The target is a bacterial acylphosphatase: MQHVHLLVKGRVQGVGFRFSAQQKAKEFNITGWVRNRNDGSVEIEAEGQDEDMTSFIEAIKQGPSPYAKITDVDIDEASTLEGYKAFDIK

The starting antibody Fv, with its heavy (HC) and light (LC) chains each numbered sequentially: VH: QVQLQQSGPRLVRPSQTLSLTCAISGDSISTSRKYWSWIRQSPSRGLEWLGRTSYYDSWKNEYAVSVKSRITVNPDTSRNQFTLQLNSVTPEDTALYYCARSGDIDDPDNLFYWGQGTLVTVSS VL: QSALTQPASVSGSPGQSITISCTGTSSDVKGLVLATWYQQHPDKAPKVLLYYVSKRPSGVSSRFSGSKSGNTASLTISGLQAEDQADYHCSSLDSNAHEVFGGGTKLTVL

Co-folded model of the target and the binder:
Amino acid sequence: MQHVHLLVKGRVQGVGFRFSAQQKAKEFNITGWVRNRNDGSVEIEAEGQDEDMTSFIEAIKQGPSPYAKITDVDIDEASTLEGYKAFDIK
Amino acid sequence: QVQLQQSGPRLVRPSQTLSLTCAISGDSISTSRKYWSWIRQSPSRGLEWLGRTSYYDSWKNEYAVSVKSRITVNPDTSRNQFTLQLNSVTPEDTALYYCARSGDIDDPDNLFYWGQGTLVTVSS
Amino acid sequence: QSALTQPASVSGSPGQSITISCTGTSSDVKGLVLATWYQQHPDKAPKVLLYYVSKRPSGVSSRFSGSKSGNTASLTISGLQAEDQADYHCSSLDSNAHEVFGGGTKLTVL
């Protein structure tokens, strides 16, 4: 059970990224949330089993929306779980 | 209720600048993460997205490739409005011009508002 | 020439269901998955019926539904009514993530 924070950079707003990320989270049983930041990046909080998290992160890195152009993904693991129950768009 | 009211000239001569204004009531143009857009409609090309301005931590603009060299969309926070400037117009720029407000395509509670439209004729 | 292809016209009788298609036909829009549908009555601004393929804004009748398969999005209008007679436009994103529109479909209610 992991808790990770992702900051996704590039052309990632205006491209349906949050809905696509939510669909991937449901596919891999990931809970958390996704939001657009004012600097143009997309921020994700994700919790799930280790194998599911690996699949989710790979899907995010490849661009869950075909219109996204990702330049960088910053990933940090948190030491504690928040206990998210769904994957929400903020 | 949010309303968009358009104004501007209806006749523009070739080579001049087309300028239209969209005044906003019931909302602020500086509300974060809203798109303030211009779209036009003509019989020959149908609906055509021209560009937008949006506010995050600064103003950001996006323009359609077909008009990028000639277009500017300017926010005016003091008057709560935004403008379209399209330089060097030709008769092919004759169209019904709309302003619009929306959220990002994946906003969960997205709401869409359109101005009433302004028919602009470009001719000698 | 539109990057999105719609039929020029469709018709139906009151109470029927009809479907309008929107297909990406250029390399910029093939594989499109982000459809927006607009209804436009004569001399009126377009009104958004659906965005992100199938999401209805508040106030839009549930008679309007959307789906996609491959490179084609579909708008379905069930329980067709006289006031549904209008032009219908689809849009999606191109490779620059800019909105592009189909040529429109005139719906006639017989």
């Amino acid at each position: 059970m992991q808790h990770v924070h992702l900051l996704v950079k590039g052309r990632v707003q205006g491209v349906g990224f949050r809905f696509s990320a939510q669909q991937k989270a449901k596919e891999f049983n990931i809970t958390g949330w996704v939001r657009n930041r004012n600097d143009g990046s997309v921020e994700i909080e994700a919790e799930g089993q280790d194998e599911d998290m690996t699949s989710f992160i790979e899907a995010i890195k490849q661009g869950p929306s075909p219109y996204a152009k990702i330049t960088d993904v910053d990933i940090d693991e948190a030491s504690t779980l928040e206990g998210y129950k769904a994957f929400d768009i903020k | 209720q949010v309303q968009l009211q358009q104004s501007g000239p209806r006749l523009v001569r070739p080579s001049q600048t087309l300028s239209l204004t969209c005044a906003i009531s019931g909302d602020s143009i500086s509300t974060s993460r809203k798109y303030w857009s211009w779209i036009r409609q003509s019989p020959s090309r149908g609906l055509e997205w021209l560009g937008r301005t949006s506010y995050y931590d600064s103003w950001k603009n996006e323009y359609a490739v077909s008009v990028k060299s000639r277009i500017t969309v300017n926010p005016d926070t003091s008057r709560n409005q935004f403008t379209l400037q399209l330089n060097s117009v030709t008769p092919e720029d004759t169209a019904l011009y709309y302003c619009a407000r929306s959220g990002d395509i994946d906003d969960p509670d997205n709401l869409f508002y359109w101005g009433q439209g302004t028919l602009v004729t470009v001719s000698s | 020439q539109s990057a999105l292809t719609q039929p020029a016209s469709v018709s139906g009788s009151p109470g029927q269901s009809i479907t309008i298609s929107c297909t990406g036909t250029s390399s910029d829009v093939k594989g499109l998955v982000l459809a927006t549908w607009y209804q436009q009555h004569p001399d009126k601004a377009p009104k958004v019926l659906l965005y992100y393929v199938s999401k209805r804004p508040s106030g839009v009748s549930s008679r309007f539904s959307g789906s996609k398969s491959g490179n084609t999005a579909s708008l379905t209008i069930s329980g067709l009514q006289a006031e549904d007679q209008a032009d219908y436009h689809c849009s999606s994103l191109d490779s620059n993530a800019h909105e592009v529109f189909g040529g429109g479909t005139k719906l006639t209610v017989l």

All structures and effects described here are computational predictions of the interface, not measurements.

## Variant 1: HC 106, LC 33

Changing HC aspartate 106 to glycine and LC valine 33 to isoleucine is predicted to be very harmful. Asp106 lies against target Gly16, Arg18 and Phe19, forming a salt bridge with Arg18 and hydrogen bonds to the Phe17 and Arg18 backbone. Glycine makes no lasting contact. Ile33 keeps target Pro66 and adds Tyr67, so the missing carboxylate is the likelier cause.

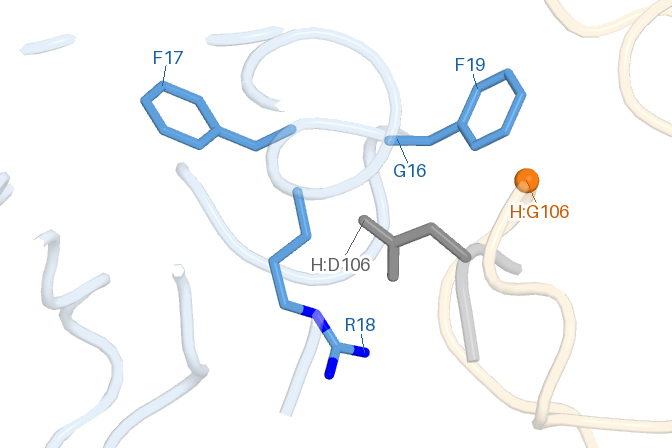
HC aspartate 106 to glycine beside target Gly16 to Phe19, with the old side chain gray, the new residue orange and the target blue. These views use one predicted model apiece and draw its polar contacts as dashes; the text goes by what most predictions agree on, which may be fewer bonds.

## Variant 2: HC 106, LC 34

The replacements are HC aspartate 106 to asparagine and LC leucine 34 to isoleucine, and the predicted effect is strongly negative. Asparagine, similar in shape but uncharged, only grazes the target, and HC Asp104 and Asp107 lose their polar contacts too. Ile34 moves from target Tyr67 to Gly16. The site probably needs a negative charge, although either replacement may contribute.

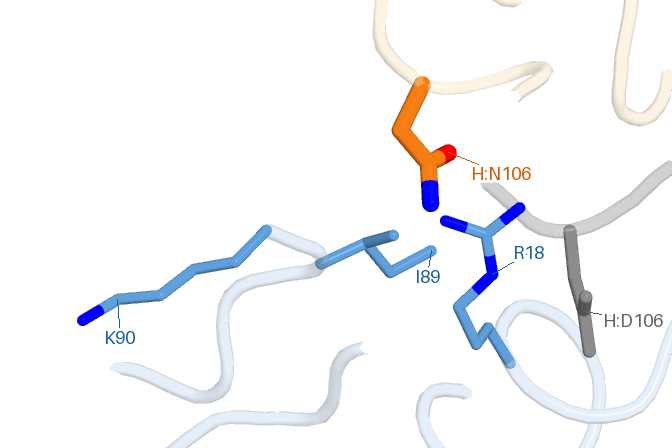
HC aspartate 106 to asparagine near target Arg18, Ile89 and Lys90, with the parent overlaid on the new pose.

## Variant 3: HC 107, LC 97

HC aspartate 107 to tyrosine, with LC alanine 97 to glutamate, has a large negative predicted effect. In the parent, Asp107 forms a salt bridge with target Arg18, and Ala97 rests against target Arg11. The variant cannot be placed reliably, so its contacts offer no explanation.

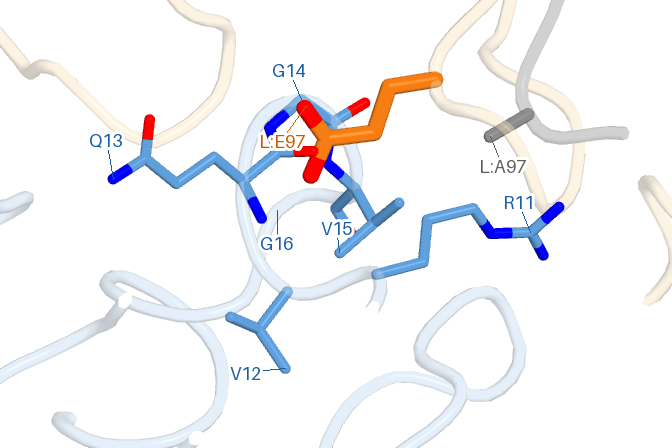
LC alanine 97 to glutamate, overlaid on the parent's pose beside target Arg11 to Gly16.

## Variant 4: HC 56, HC 106

Changing HC tyrosine 56 to tryptophan and HC aspartate 106 to methionine is predicted to do considerable harm. Trp56 touches target Gln13 and Gly40 but lacks tyrosine's hydrogen bond to Gln13. Nonpolar Met106 merely brushes target Arg18, again suggesting a need for the carboxylate.

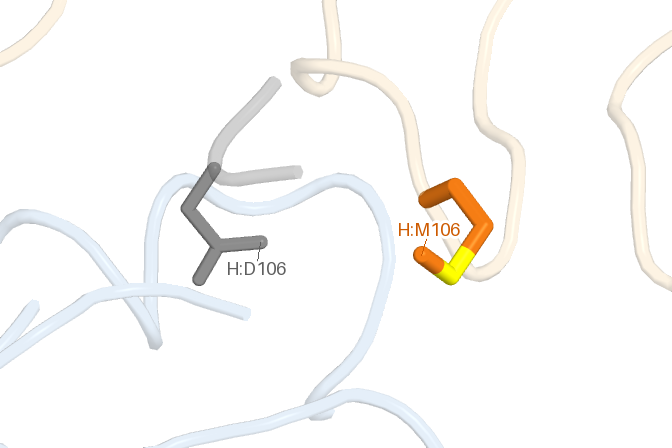
HC aspartate 106 to methionine, with the parent overlaid on the new pose.

## Variant 5: LC 93, LC 95

For LC leucine 93 to isoleucine and LC serine 95 to glycine, the predicted effect is negative. Ile93 retains target Tyr67 and adds Val15, but position 95 loses its backbone hydrogen bond to target Arg11. Glycine's flexibility may loosen the loop.

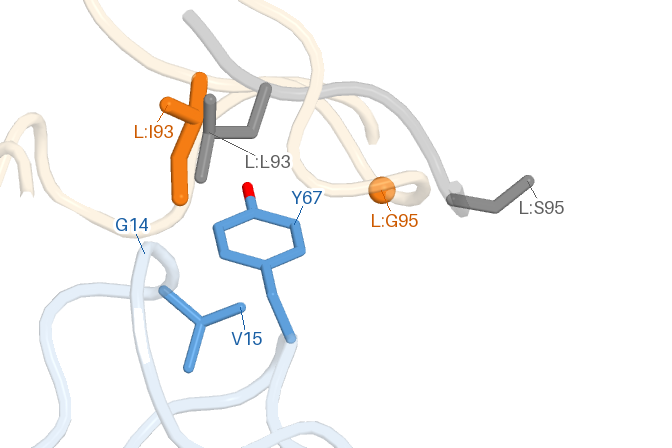
LC leucine 93 to isoleucine and serine 95 to glycine, with target Gly14, Val15 and Tyr67.

## Variant 6: HC 104, LC 33

Combining HC aspartate 104 to alanine with LC valine 33 to leucine is predicted to be harmful. Alanine gives up hydrogen bonds to target Asn36 and the Gly14 backbone, while Leu33 preserves contact with target Pro66. A new bond from HC Tyr35 to the target Gln13 backbone apparently does not compensate.

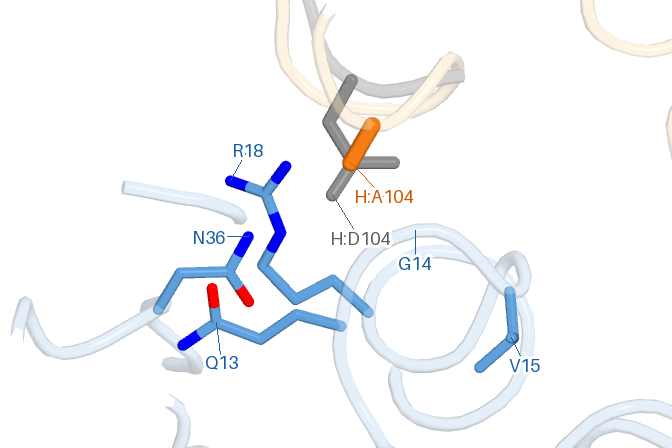
HC aspartate 104 to alanine near target Gly14, Arg18 and Asn36.

## Variant 7: HC 57, LC 95

HC aspartate 57 to histidine and LC serine 95 to glutamate together have a negative predicted effect. Position 57 still scarcely reaches target Asn38, and Glu95 keeps the backbone bond to target Arg11. HC Asp107 loses its salt bridge, but packing increases elsewhere, leaving the cause unclear.

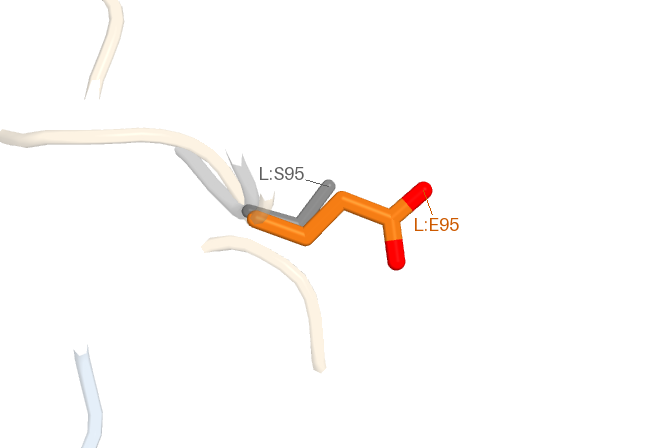
LC serine 95 to glutamate.

## Variant 8: HC 35, LC 95

This variant changes HC tyrosine 35 to threonine and LC serine 95 to tyrosine, and is predicted to be very harmful. In the parent, Tyr35 skims target Gln13 and Gly14, and the Ser95 backbone bonds to target Arg11. Both replacements alter size considerably, but without a dependable pose neither can be blamed.

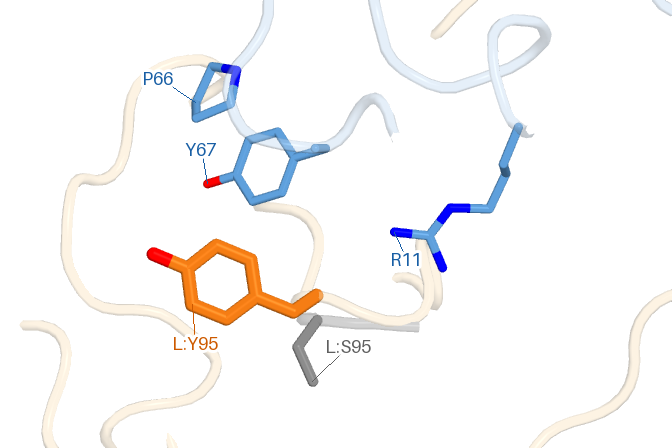
LC serine 95 to tyrosine, with target Arg11, Pro66 and Tyr67.

## Variant 9: HC 33, LC 55

Changing HC arginine 33 to glutamine and LC lysine 55 to arginine is predicted to be helpful. Gln33 keeps the hydrogen bond to target Asn38, and also rests on target Asn36 and bonds to its backbone. An amide, both donor and acceptor, plausibly suits this polar patch. HC Ser32 and Asp104 gain hydrogen bonds, while HC Asp107 loses its salt bridge. Arg55 contacts target Phe19 as lysine does, though its contribution is not isolated. This variant becomes the parent.

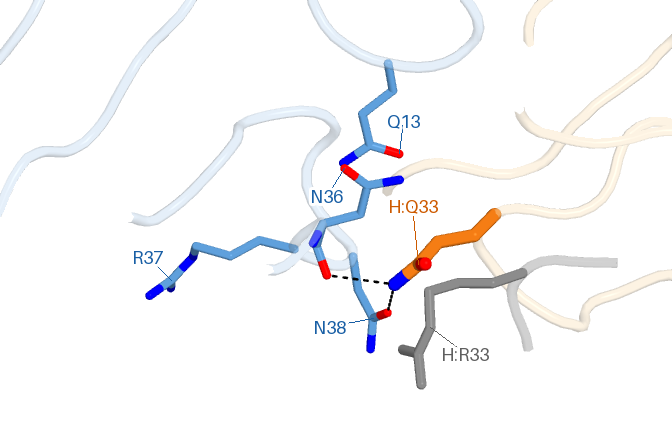
HC arginine 33 to glutamine beside target Asn36 and Asn38.

## Variant 10: HC 32, HC 33

With HC serine 32 to threonine and HC glutamine 33 to asparagine, the predicted effect is negative. Thr32 preserves serine's contacts with target Asn38, but Asn33 loses the bonds to target Asn36 and Asn38. One methylene shorter, its amide probably falls short.

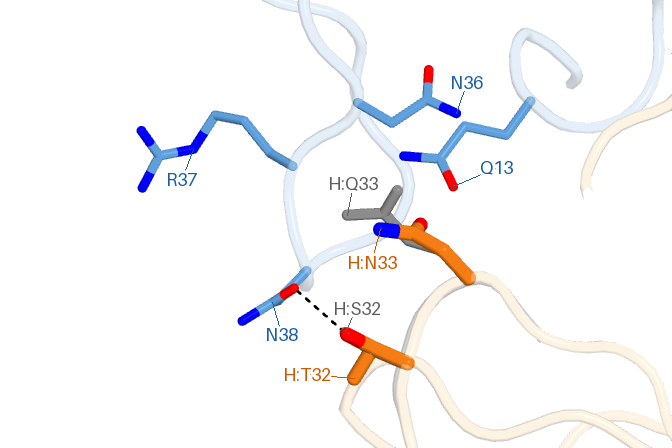
HC serine 32 to threonine and glutamine 33 to asparagine beside target Asn36 and Asn38.

## Variant 11: HC 33, HC 105

HC glutamine 33 to serine, paired with HC isoleucine 105 to proline, is predicted to be harmful. Ser33 bonds to target Gln13 instead of Asn36 and Asn38. Position 105 shifts from target Val15 and Gly16 to Gly14, and neighboring HC Asp104 loses bonds to the target backbone. Shorter reach, a constrained loop or both may be responsible.

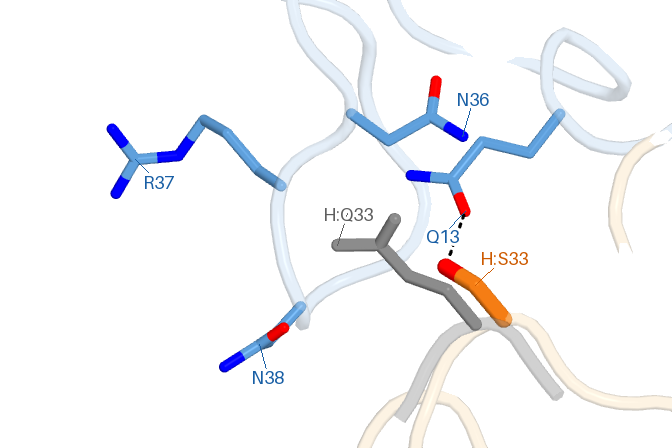
HC glutamine 33 to serine near target Gln13, Asn36 and Asn38.

## Variant 12: HC 34, LC 33

For HC lysine 34 to isoleucine and LC valine 33 to isoleucine, the predicted effect is positive. The larger LC Ile33 extends contact from target Pro66 to Ser65 and Tyr67. Neither residue at HC 34 holds a target contact, but an indirect effect is possible, since HC Asp57 now pairs backbone to backbone with target Asn38. Both replacements pass into the new parent, and the result further implicates Gly106 in variant 1.

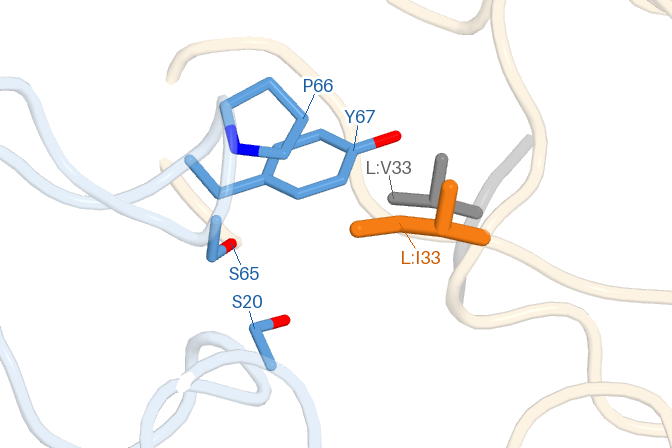
LC valine 33 to isoleucine beside target Ser65, Pro66 and Tyr67.

## Variant 13: HC 57, HC 60

Changing HC aspartate 57 to tyrosine and HC lysine 60 to serine has a negative predicted effect. Tyr57 lies against target Asn38 and Asp39 but loses the backbone hydrogen bond. Ser60 removes a positive charge from the vicinity of Asp39. Either loss could outweigh the added packing.

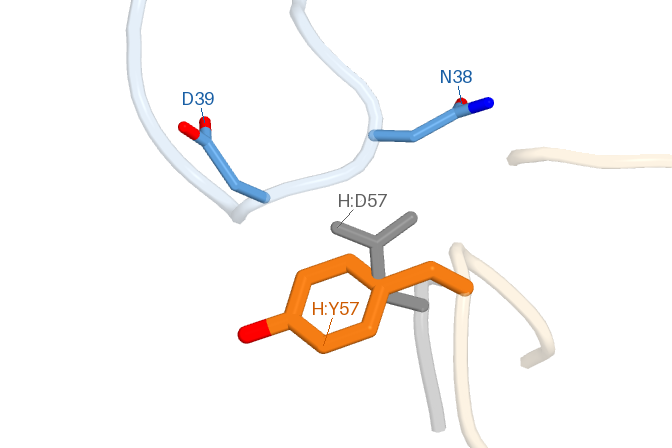
HC aspartate 57 to tyrosine beside target Asn38 and Asp39.

## Variant 14: HC 32, HC 56

Together, HC serine 32 to threonine and HC tyrosine 56 to leucine are predicted to be helpful. Thr32, with its extra methyl group, sits against target Asn38, which the parent's serine only grazes. Leu56 keeps Asn38 but releases target Gln13, and HC Asp57 gains contact with target Asp39. A closer fit around this loop may outweigh the lost hydrogen bond to Gln13. The variant takes over as parent.

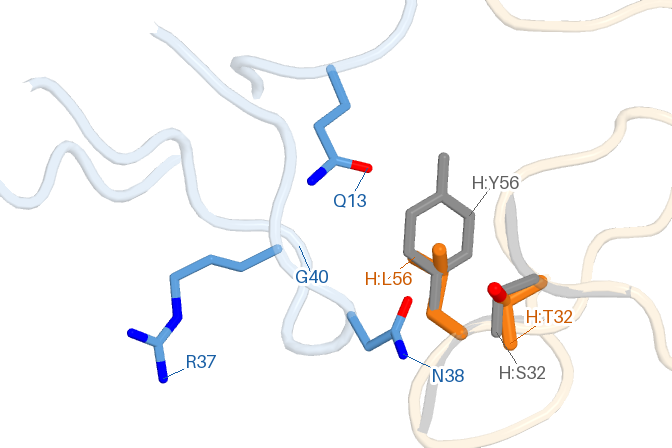
HC serine 32 to threonine and tyrosine 56 to leucine near target Gln13 and Asn38.

## Variant 15: HC 33, HC 56

HC glutamine 33 to asparagine, with HC leucine 56 to tyrosine, is predicted to be harmful. Tyr56 restores the hydrogen bond to target Gln13, but Asn33 again loses those to target Asn36 and Asn38, consistent with a need for glutamine's length.

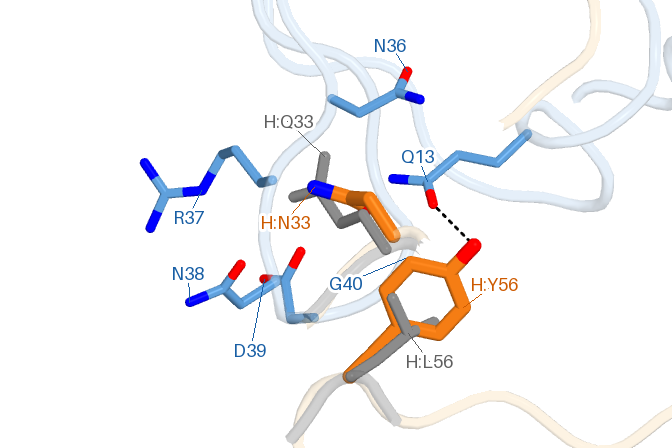
HC glutamine 33 to asparagine and leucine 56 to tyrosine near target Gln13, Asn36 and Asn38.

## What the predictions favor

Variant 14 is the best overall, with a predicted interface far better than the starting one. It carries HC Thr32, Gln33, Ile34 and Leu56, and LC Ile33 and Arg55: VH: QVQLQQSGPRLVRPSQTLSLTCAISGDSISTTQIYWSWIRQSPSRGLEWLGRTSYLDSWKNEYAVSVKSRITVNPDTSRNQFTLQLNSVTPEDTALYYCARSGDIDDPDNLFYWGQGTLVTVSS VL: QSALTQPASVSGSPGQSITISCTGTSSDVKGLILATWYQQHPDKAPKVLLYYVSRRPSGVSSRFSGSKSGNTASLTISGLQAEDQADYHCSSLDSNAHEVFGGGTKLTVL

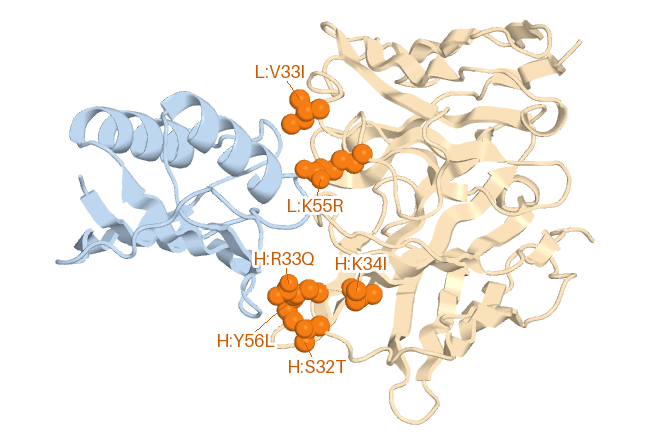
The final complex, with the target pale blue, the binder pale orange and the replaced side chains as orange spheres.

The predictions most clearly favor aspartate at HC 106, where a carboxylate meets both the target backbone and Arg18. Every variant without it fares far worse. Aspartate is also favored at HC 104, linking target Gly14 and Asn36, whereas the HC Asp107 salt bridge appears dispensable.

Around target Asn36 and Asn38, the preferred arrangement is a glutamine at HC 33 for hydrogen bonding, threonine and leucine at HC 32 and 56 for packing, and a backbone bond from HC Asp57. Aliphatic side chains at LC 33, 34 and 93 cover the target's Pro66 and Tyr67 patch. LC Tyr52, LC Arg55 and HC Pro108 surround target Phe19, and the backbone of LC 95 and 96 holds target Arg11.

Because the replacements come in pairs, individual preferences remain inferences. With that caution, the predictions argue against neutralizing HC 104 or 106, shortening HC Gln33, putting an aromatic ring at HC 57, or replacing LC Ser95 with glycine, glutamate or tyrosine.